What shapes a nanobody's fit to a Lachnospiraceae transcriptional regulator

The surface covered by this binder is a patch of helices and loops, where greasy side chains lie among charged ones. It belongs to a predicted transcriptional regulator from Lachnospiraceae, and the sequence may be just one domain of that protein.

Target: MEFGNRLRKLRNQNGLSQKEVAIAISVSVNAISQYETNKRFPEPDVLVRLCKYYKISADYLLGLTEQQRSPQTTGEVLENTLSREQHVILDELIKMLNKEENIDGKHKDI

Starting nanobody: QVQLQESGGGLVQAGGSLRLSCAASGSSSIILEMGWYRQAPGKQREFVAISIARAAFYAGSVKGRFTISRDNAKNTVYLQMNSLEPEDTAVYYCNVWIRGTQYWGQGTQVTVSA

Computed backbone of the complex, before any changes:
């Protein structure tokens, strides 16, 4: 199944319109439509926002695993073995975004 | 200024192979997402393959035939295209994301004859 079809299926399984998702993750409705019809692939920060919104791992969103559920909290994600393939891409994206932001990386306070 | 240099396109018979390359220069920032899109005559540009972090994703029509890879030291992304079909005929565009900005190559023509 292509990525866009997978994304549309996920949205429909949650009973959401394209507009509801677009508002929730701060993109245009046209962007959601383009992702779902395989015209465009989401940029890295959009992938992160989708994972956070649906509470799923990046690996599940991208079809690399059948395990739909990510750990319920960040603590569970950091708990070792359960996070290996489920969060590898998400952790790498966050790491790369922080390095691109800057050198001495300002960390989140909360 | 970010510059993308694509190469490797051309004319090939059905069943043949081509390898596309795209080198990104002009930025010291890490490139998070690199990939390939294509546009056939009269159609909208469509995603072909994306390399993000250590993962690769493909459009369904090319999965199993195309392989994307990247060399982060050279900021270069490759597309190995095998078992080419006439439906793969298109202009192929390199695409990268740097600091939330999308950059496009000028495109390279791939033509697959029957």
């Amino acid at each position: 199944m292509e990525f866009g079809n997978r994304l549309r299926k996920l949205r429909n399984q949650n009973g959401l319109s394209q507009k509801e998702v677009a508002i929730a993750i701060s993109v245009s409705v046209n962007a959601i439509s383009q992702y779902e019809t395989n015209k465009r692939f989401p940029e890295p920060d959009v992938l992160v926002r989708l994972c956070k919104y649906y509470k799923i791992s990046a690996d599940y969103l991208l079809g690399l695993t059948e395990q739909q559920r990510s750990p319920q909290t960040t603590g569970e994600v950091l708990e070792n073995t359960l996070s290996r393939e489920q969060h590898v891409i998400l952790d790498e994206l966050i790491k790369m975004l922080n390095k691109e932001e800057n050198i001495d990386g300002k960390h989140k306070d909360i | 200024q970010v510059q993308l240099q694509e190469s490797g396109g051309g004319l090939v018979q059905a069943g043949g192979s081509l390898r596309l390359s795209c080198a990104a220069s002009g930025s010291s920032s890490i490139i998070l997402e690199m990939g390939w899109y294509r546009q056939a005559p009269g159609k909208q540009r469509e995603f072909v393959a994306i390399s993000i972090a250590r993962a690769a994703f493909y459009a369904g029509s090319v999965k199993g035939r195309f392989t994307i890879s990247r060399d982060n030291a050279k900021n270069t992304v490759y597309l190995q295209m095998n078992s080419l079909e006439p439906e793969d005929t298109a202009v192929y565009y390199c695409n990268v994301w740097i600091r939330g900005t999308q950059y496009w190559g000028q495109g390279t023509q791939v033509t697959v004859s029957a």

Numbering runs sequentially along each chain, without an antibody scheme. Every structure and every verdict on binding here is computed, and none is measured. Each step is compared with the reference, the best design so far. At first that is the starting nanobody, which the prediction cannot place reliably on the target.

Step 1. What does F to Y at position 57, in the binder's CDR2 loop, do? Result: computed binding goes down. The change adds a hydroxyl to the ring, but neither version has a dependable pose, so contacts offer no explanation.

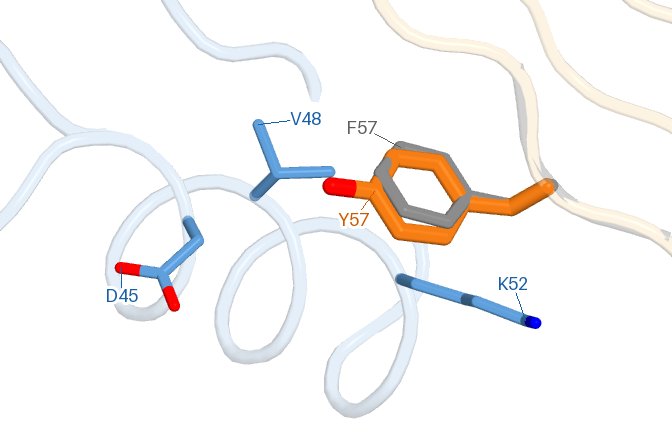
F to Y at position 57 near target D45, V48 and K52, with the old side chain gray, the new one orange and target residues blue. Here and below, any dashes link polar atoms that lie close in one sampled model; the description keeps to bonds found in a majority of the models.

Step 2. How about I to H at position 30 in CDR1, with I to Y at position 50 in CDR2? Result: the variant is a poorer predicted binder. Rings replace branched side chains at both sites, and the placement stays uncertain.

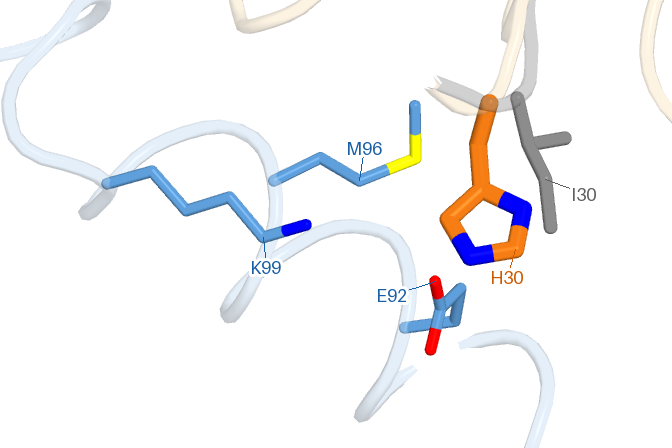
I to H at position 30, with target E92, M96 and K99.

Step 3. What follows from I to R at position 52 in CDR2 and I to M at position 98 in CDR3? Result: the pair comes out behind in the prediction. It brings positive charge and flexibility, but no trustworthy interface to interpret.

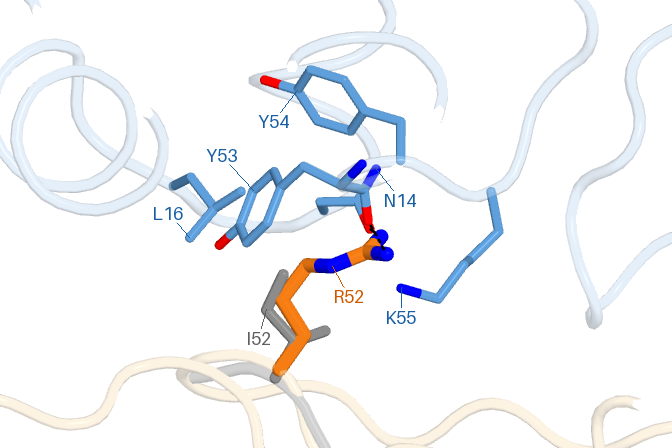
I to R at position 52, with target N14, L16, Y53, Y54 and K55.

Step 4. What about F to W at position 57 plus I to Y at position 98? Result: these changes are expected to reduce affinity. Both add aromatic bulk, and the binder still has no settled position.

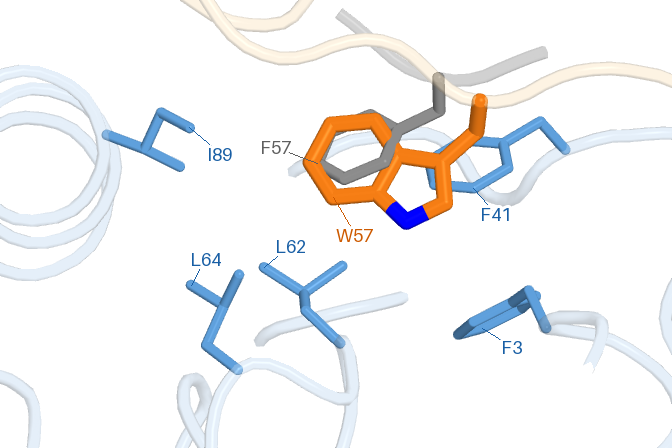
F to W at position 57, with target F3, F41, L62, L64 and I89.

Step 5. How does CDR1 take I to V at position 30 and L to R at position 32? Result: computed binding drops. Losing a greasy leucine to a charged residue could be costly, though without a reliable pose that is a guess.

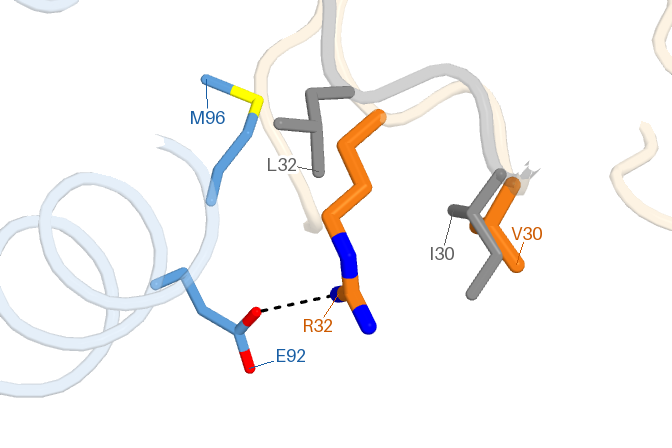
L to R at position 32 and I to V at position 30, with target E92 and M96.

Step 6. Does R to K at position 99, in CDR3, matter? Result: predicted binding is about the same, and the reference stays. The positive charge is preserved, and the lysine makes no consistent contact with the target.

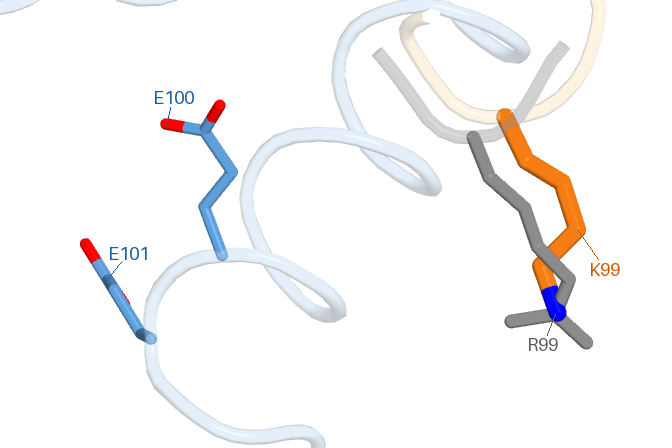
R to K at position 99, with target E100 and E101.

Step 7. And W to M at position 97, also in CDR3? Result: this is a poorer predicted binder. The change is made alone, which suggests the broad tryptophan ring is useful, although neither model is firm enough to show how.

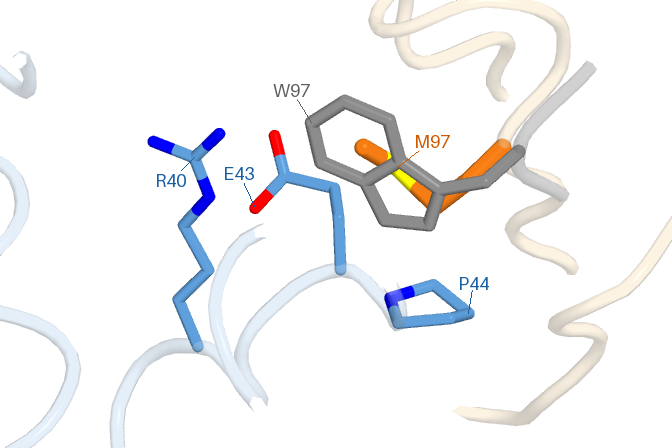
W to M at position 97, with target R40, E43 and P44.

Step 8. What is the effect of I to V at position 98? Result: computed binding holds roughly level, so the change is not kept. The valine has no lasting contact with the target, which may be why trimming a carbon matters little.

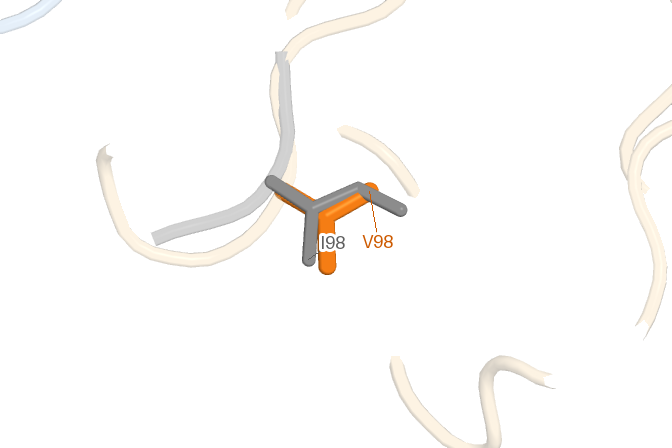
I to V at position 98, with no target residue near enough to draw.

Step 9. How do I to Y at position 50 and I to W at position 52 fare? Result: the design comes out behind in the prediction. CDR2 gains large rings, but its placement remains too doubtful to say why that hurts.

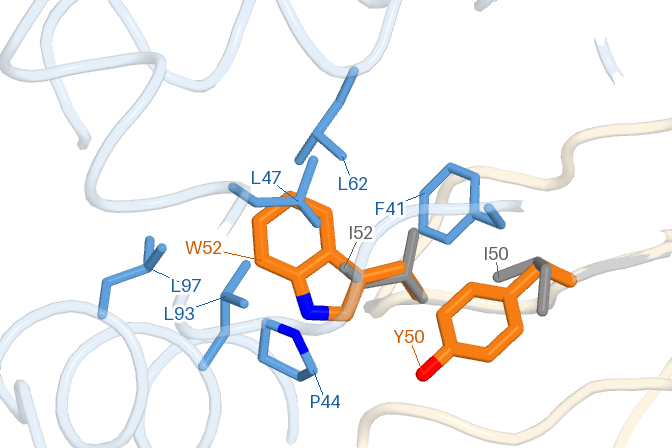
I to W at position 52 and I to Y at position 50, with target F41, P44, L47, L62, L93 and L97.

Step 10. What do A to V at position 53 and R to T at position 54 do in CDR2? Result: computed binding goes up, and this becomes the reference. Where no pose could be trusted before, binder V53 now rests against target L82 and L90, and binder T54 against target L82 and Q86. Compact, branched side chains plausibly suit these leucines, though the credit cannot be divided between the changes.

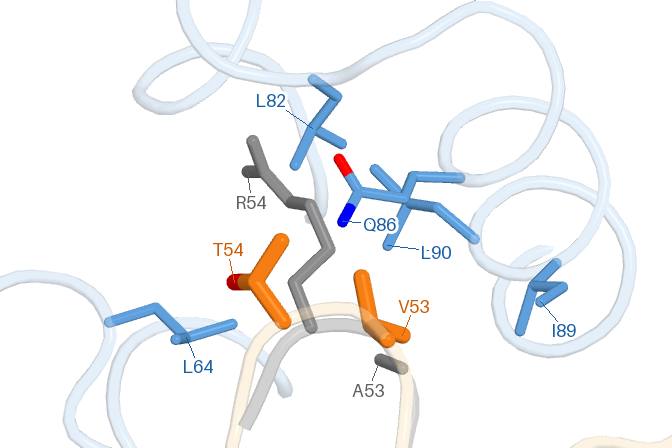
R to T at position 54 and A to V at position 53, with target L64, L82, Q86, I89 and L90.

Step 11. What comes of I to W at position 50 with A to Q at position 59, both in CDR2? Result: the variant falls far behind in the prediction. In the reference, binder I50 lies against target F41, while binder A59 only grazes target E2 and N38. With the larger residues, the pose becomes unreliable. Crowding at F41 is one possible cause, but either change could be responsible.

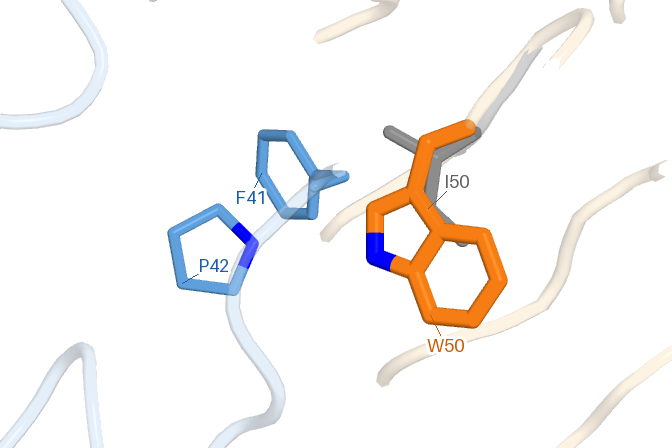
I to W at position 50, overlaid on the earlier design's pose with target F41 and P42.

Step 12. What about L to S at position 32 with A to Y at position 59? Result: the pair is expected to reduce affinity. Binder L32 nestles among target P44, I89, E92, L93 and M96 in the reference, whereas the variant cannot be placed with confidence. A small, polar serine probably covers that mostly greasy patch poorly, and the tyrosine may also contribute.

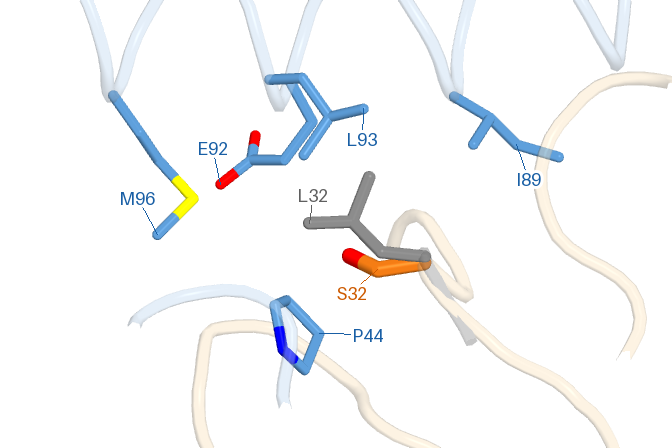
L to S at position 32, with target P44, I89, E92, L93 and M96.

Step 13. What does E to W at position 33, in CDR1, bring? Result: it gives a better predicted binder, the new reference. The glutamate sat against target F41, E43 and P44. The tryptophan keeps F41 and P44 and reaches target L47 and L93. The likely benefit is a broad ring on a hydrophobic surface, along with removal of a negative charge beside E43. The gain comes even though the pose shifts and binder I30 leaves target V88, I89 and E92.

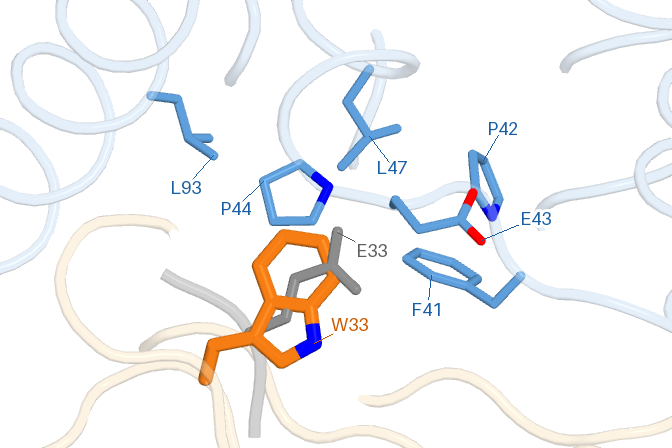
E to W at position 33, with target F41, P42, E43, P44, L47 and L93.

Step 14. How do V to I at position 53 and F to Y at position 57 play out? Result: computed binding goes down. Binder residue 53, now touching target I89 in the reference, extends to L64, Q86 and L90 as well. Binder Y57 keeps the old ring's contacts with target F3, F41 and L62 and adds a hydrogen bond to the L62 backbone. The pose shifts, and these added contacts do not explain the loss, though tyrosine here also loses in step 1.

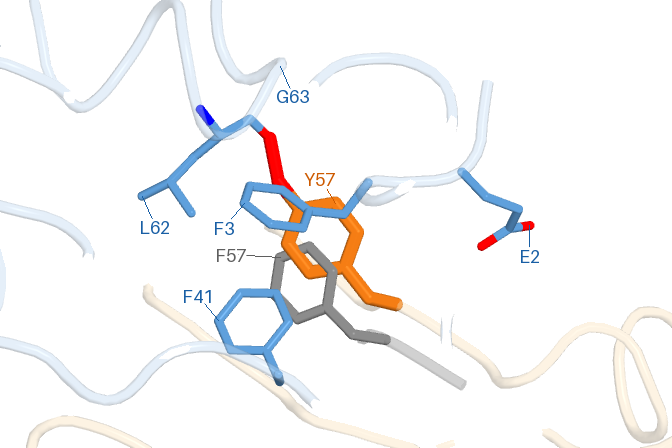
F to Y at position 57, with target E2, F3, F41, L62 and G63.

Step 15. What happens with W to Y at position 33 and R to S at position 99? Result: the variant is a poorer predicted binder. Binder Y33 keeps target F41, P44 and L47, adds E43 and hydrogen bonds to the P42 backbone, but gives up L93. Binder residue 99 trades a glancing touch on target M96 for one on E92. As the pose moves, binder I30 regains target V88 and I89, binder L32 meets target P44, and binder I52 loses target F41. Tryptophan's longer reach may matter, but the comparison does not isolate it.

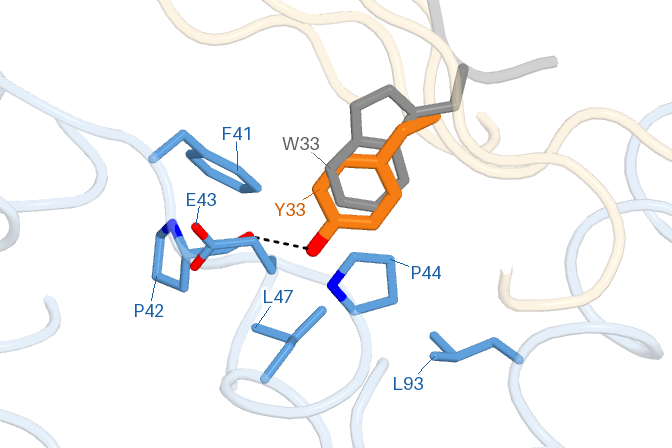
W to Y at position 33, with target F41, P42, E43, P44, L47 and L93.

Step 16. What about I to L at position 30 and A to F at position 59? Result: the design comes out behind in the prediction. Neither residue at binder position 30 holds a steady contact. Binder A59 just brushes target N38, while F59 leans on target K39. A greasy ring may gain little on this polar loop, but the contacts leave the decline unexplained.

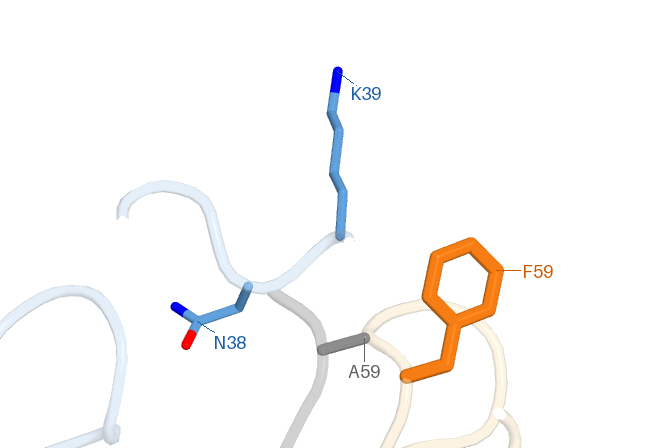
A to F at position 59, with target N38 and K39.

Step 17. How do V to E at position 53 and F to N at position 57 fare? Result: they are expected to enhance affinity, and both are kept. Binder E53 touches target I89, as the valine did. Binder N57 lets go of target F3, stays against F41 and L62, and hydrogen bonds to R6 and the L62 backbone. Elsewhere, binder L32 gains target L93 and M96, and binder A55 gains target L62. A small amide may fit this partly polar spot better than a ring, though the glutamate could share the credit.

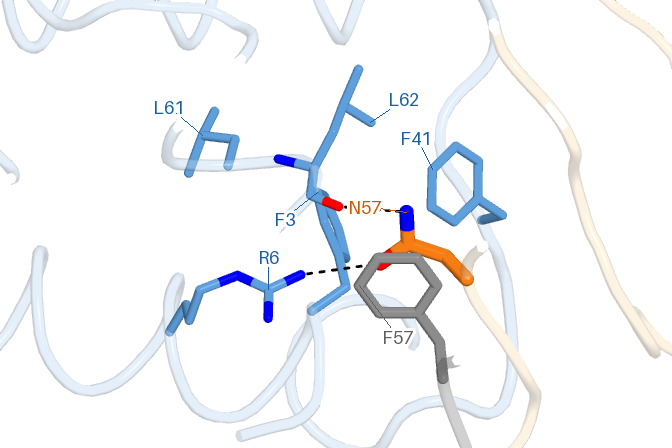
F to N at position 57, with target F3, R6, F41, L61 and L62.

The design from step 17 is the best overall. It carries W33, E53, T54 and N57, has a confidently modelled interface, and is a far better predicted binder than the start.

Final nanobody: QVQLQESGGGLVQAGGSLRLSCAASGSSSIILWMGWYRQAPGKQREFVAISIETAANYAGSVKGRFTISRDNAKNTVYLQMNSLEPEDTAVYYCNVWIRGTQYWGQGTQVTVSA

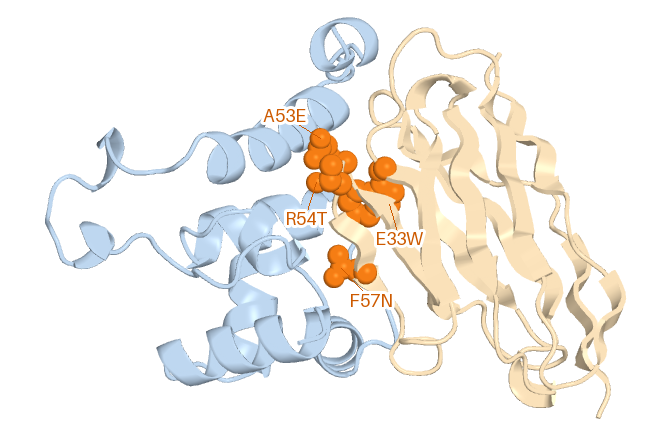
The whole final complex, with the target pale blue, the binder pale orange and side chains that differ from the start as orange spheres.

So what does this target want? The predictions favor hydrophobic cover for its greasy center. Binder W33 spans target F41, P44, L47 and L93, and has the clearest support from a single change. Binder L32 covers target L93 and M96, and binder W97 lies on target E43, P44 and M96. Binder I50, I52 and framework F47 gather around target F41, while the small binder A55 sits against target L62 and L64.

Around that center, the favored design uses polar partners. Binder N57 hydrogen bonds to target R6 and the L62 backbone, and arrives together with E53. Binder K63 forms a salt bridge with target E2, and binder G100 makes a backbone hydrogen bond with target M96, though neither position is varied.

The predictions disfavor tyrosine at binder position 57 and methionine at 97. More tentatively, since these changes come only in pairs, they argue against larger residues at 50, 52 and 59, and polar or charged ones at 32. Added contacts alone are a poor guide, as step 14 gains several and still loses predicted binding.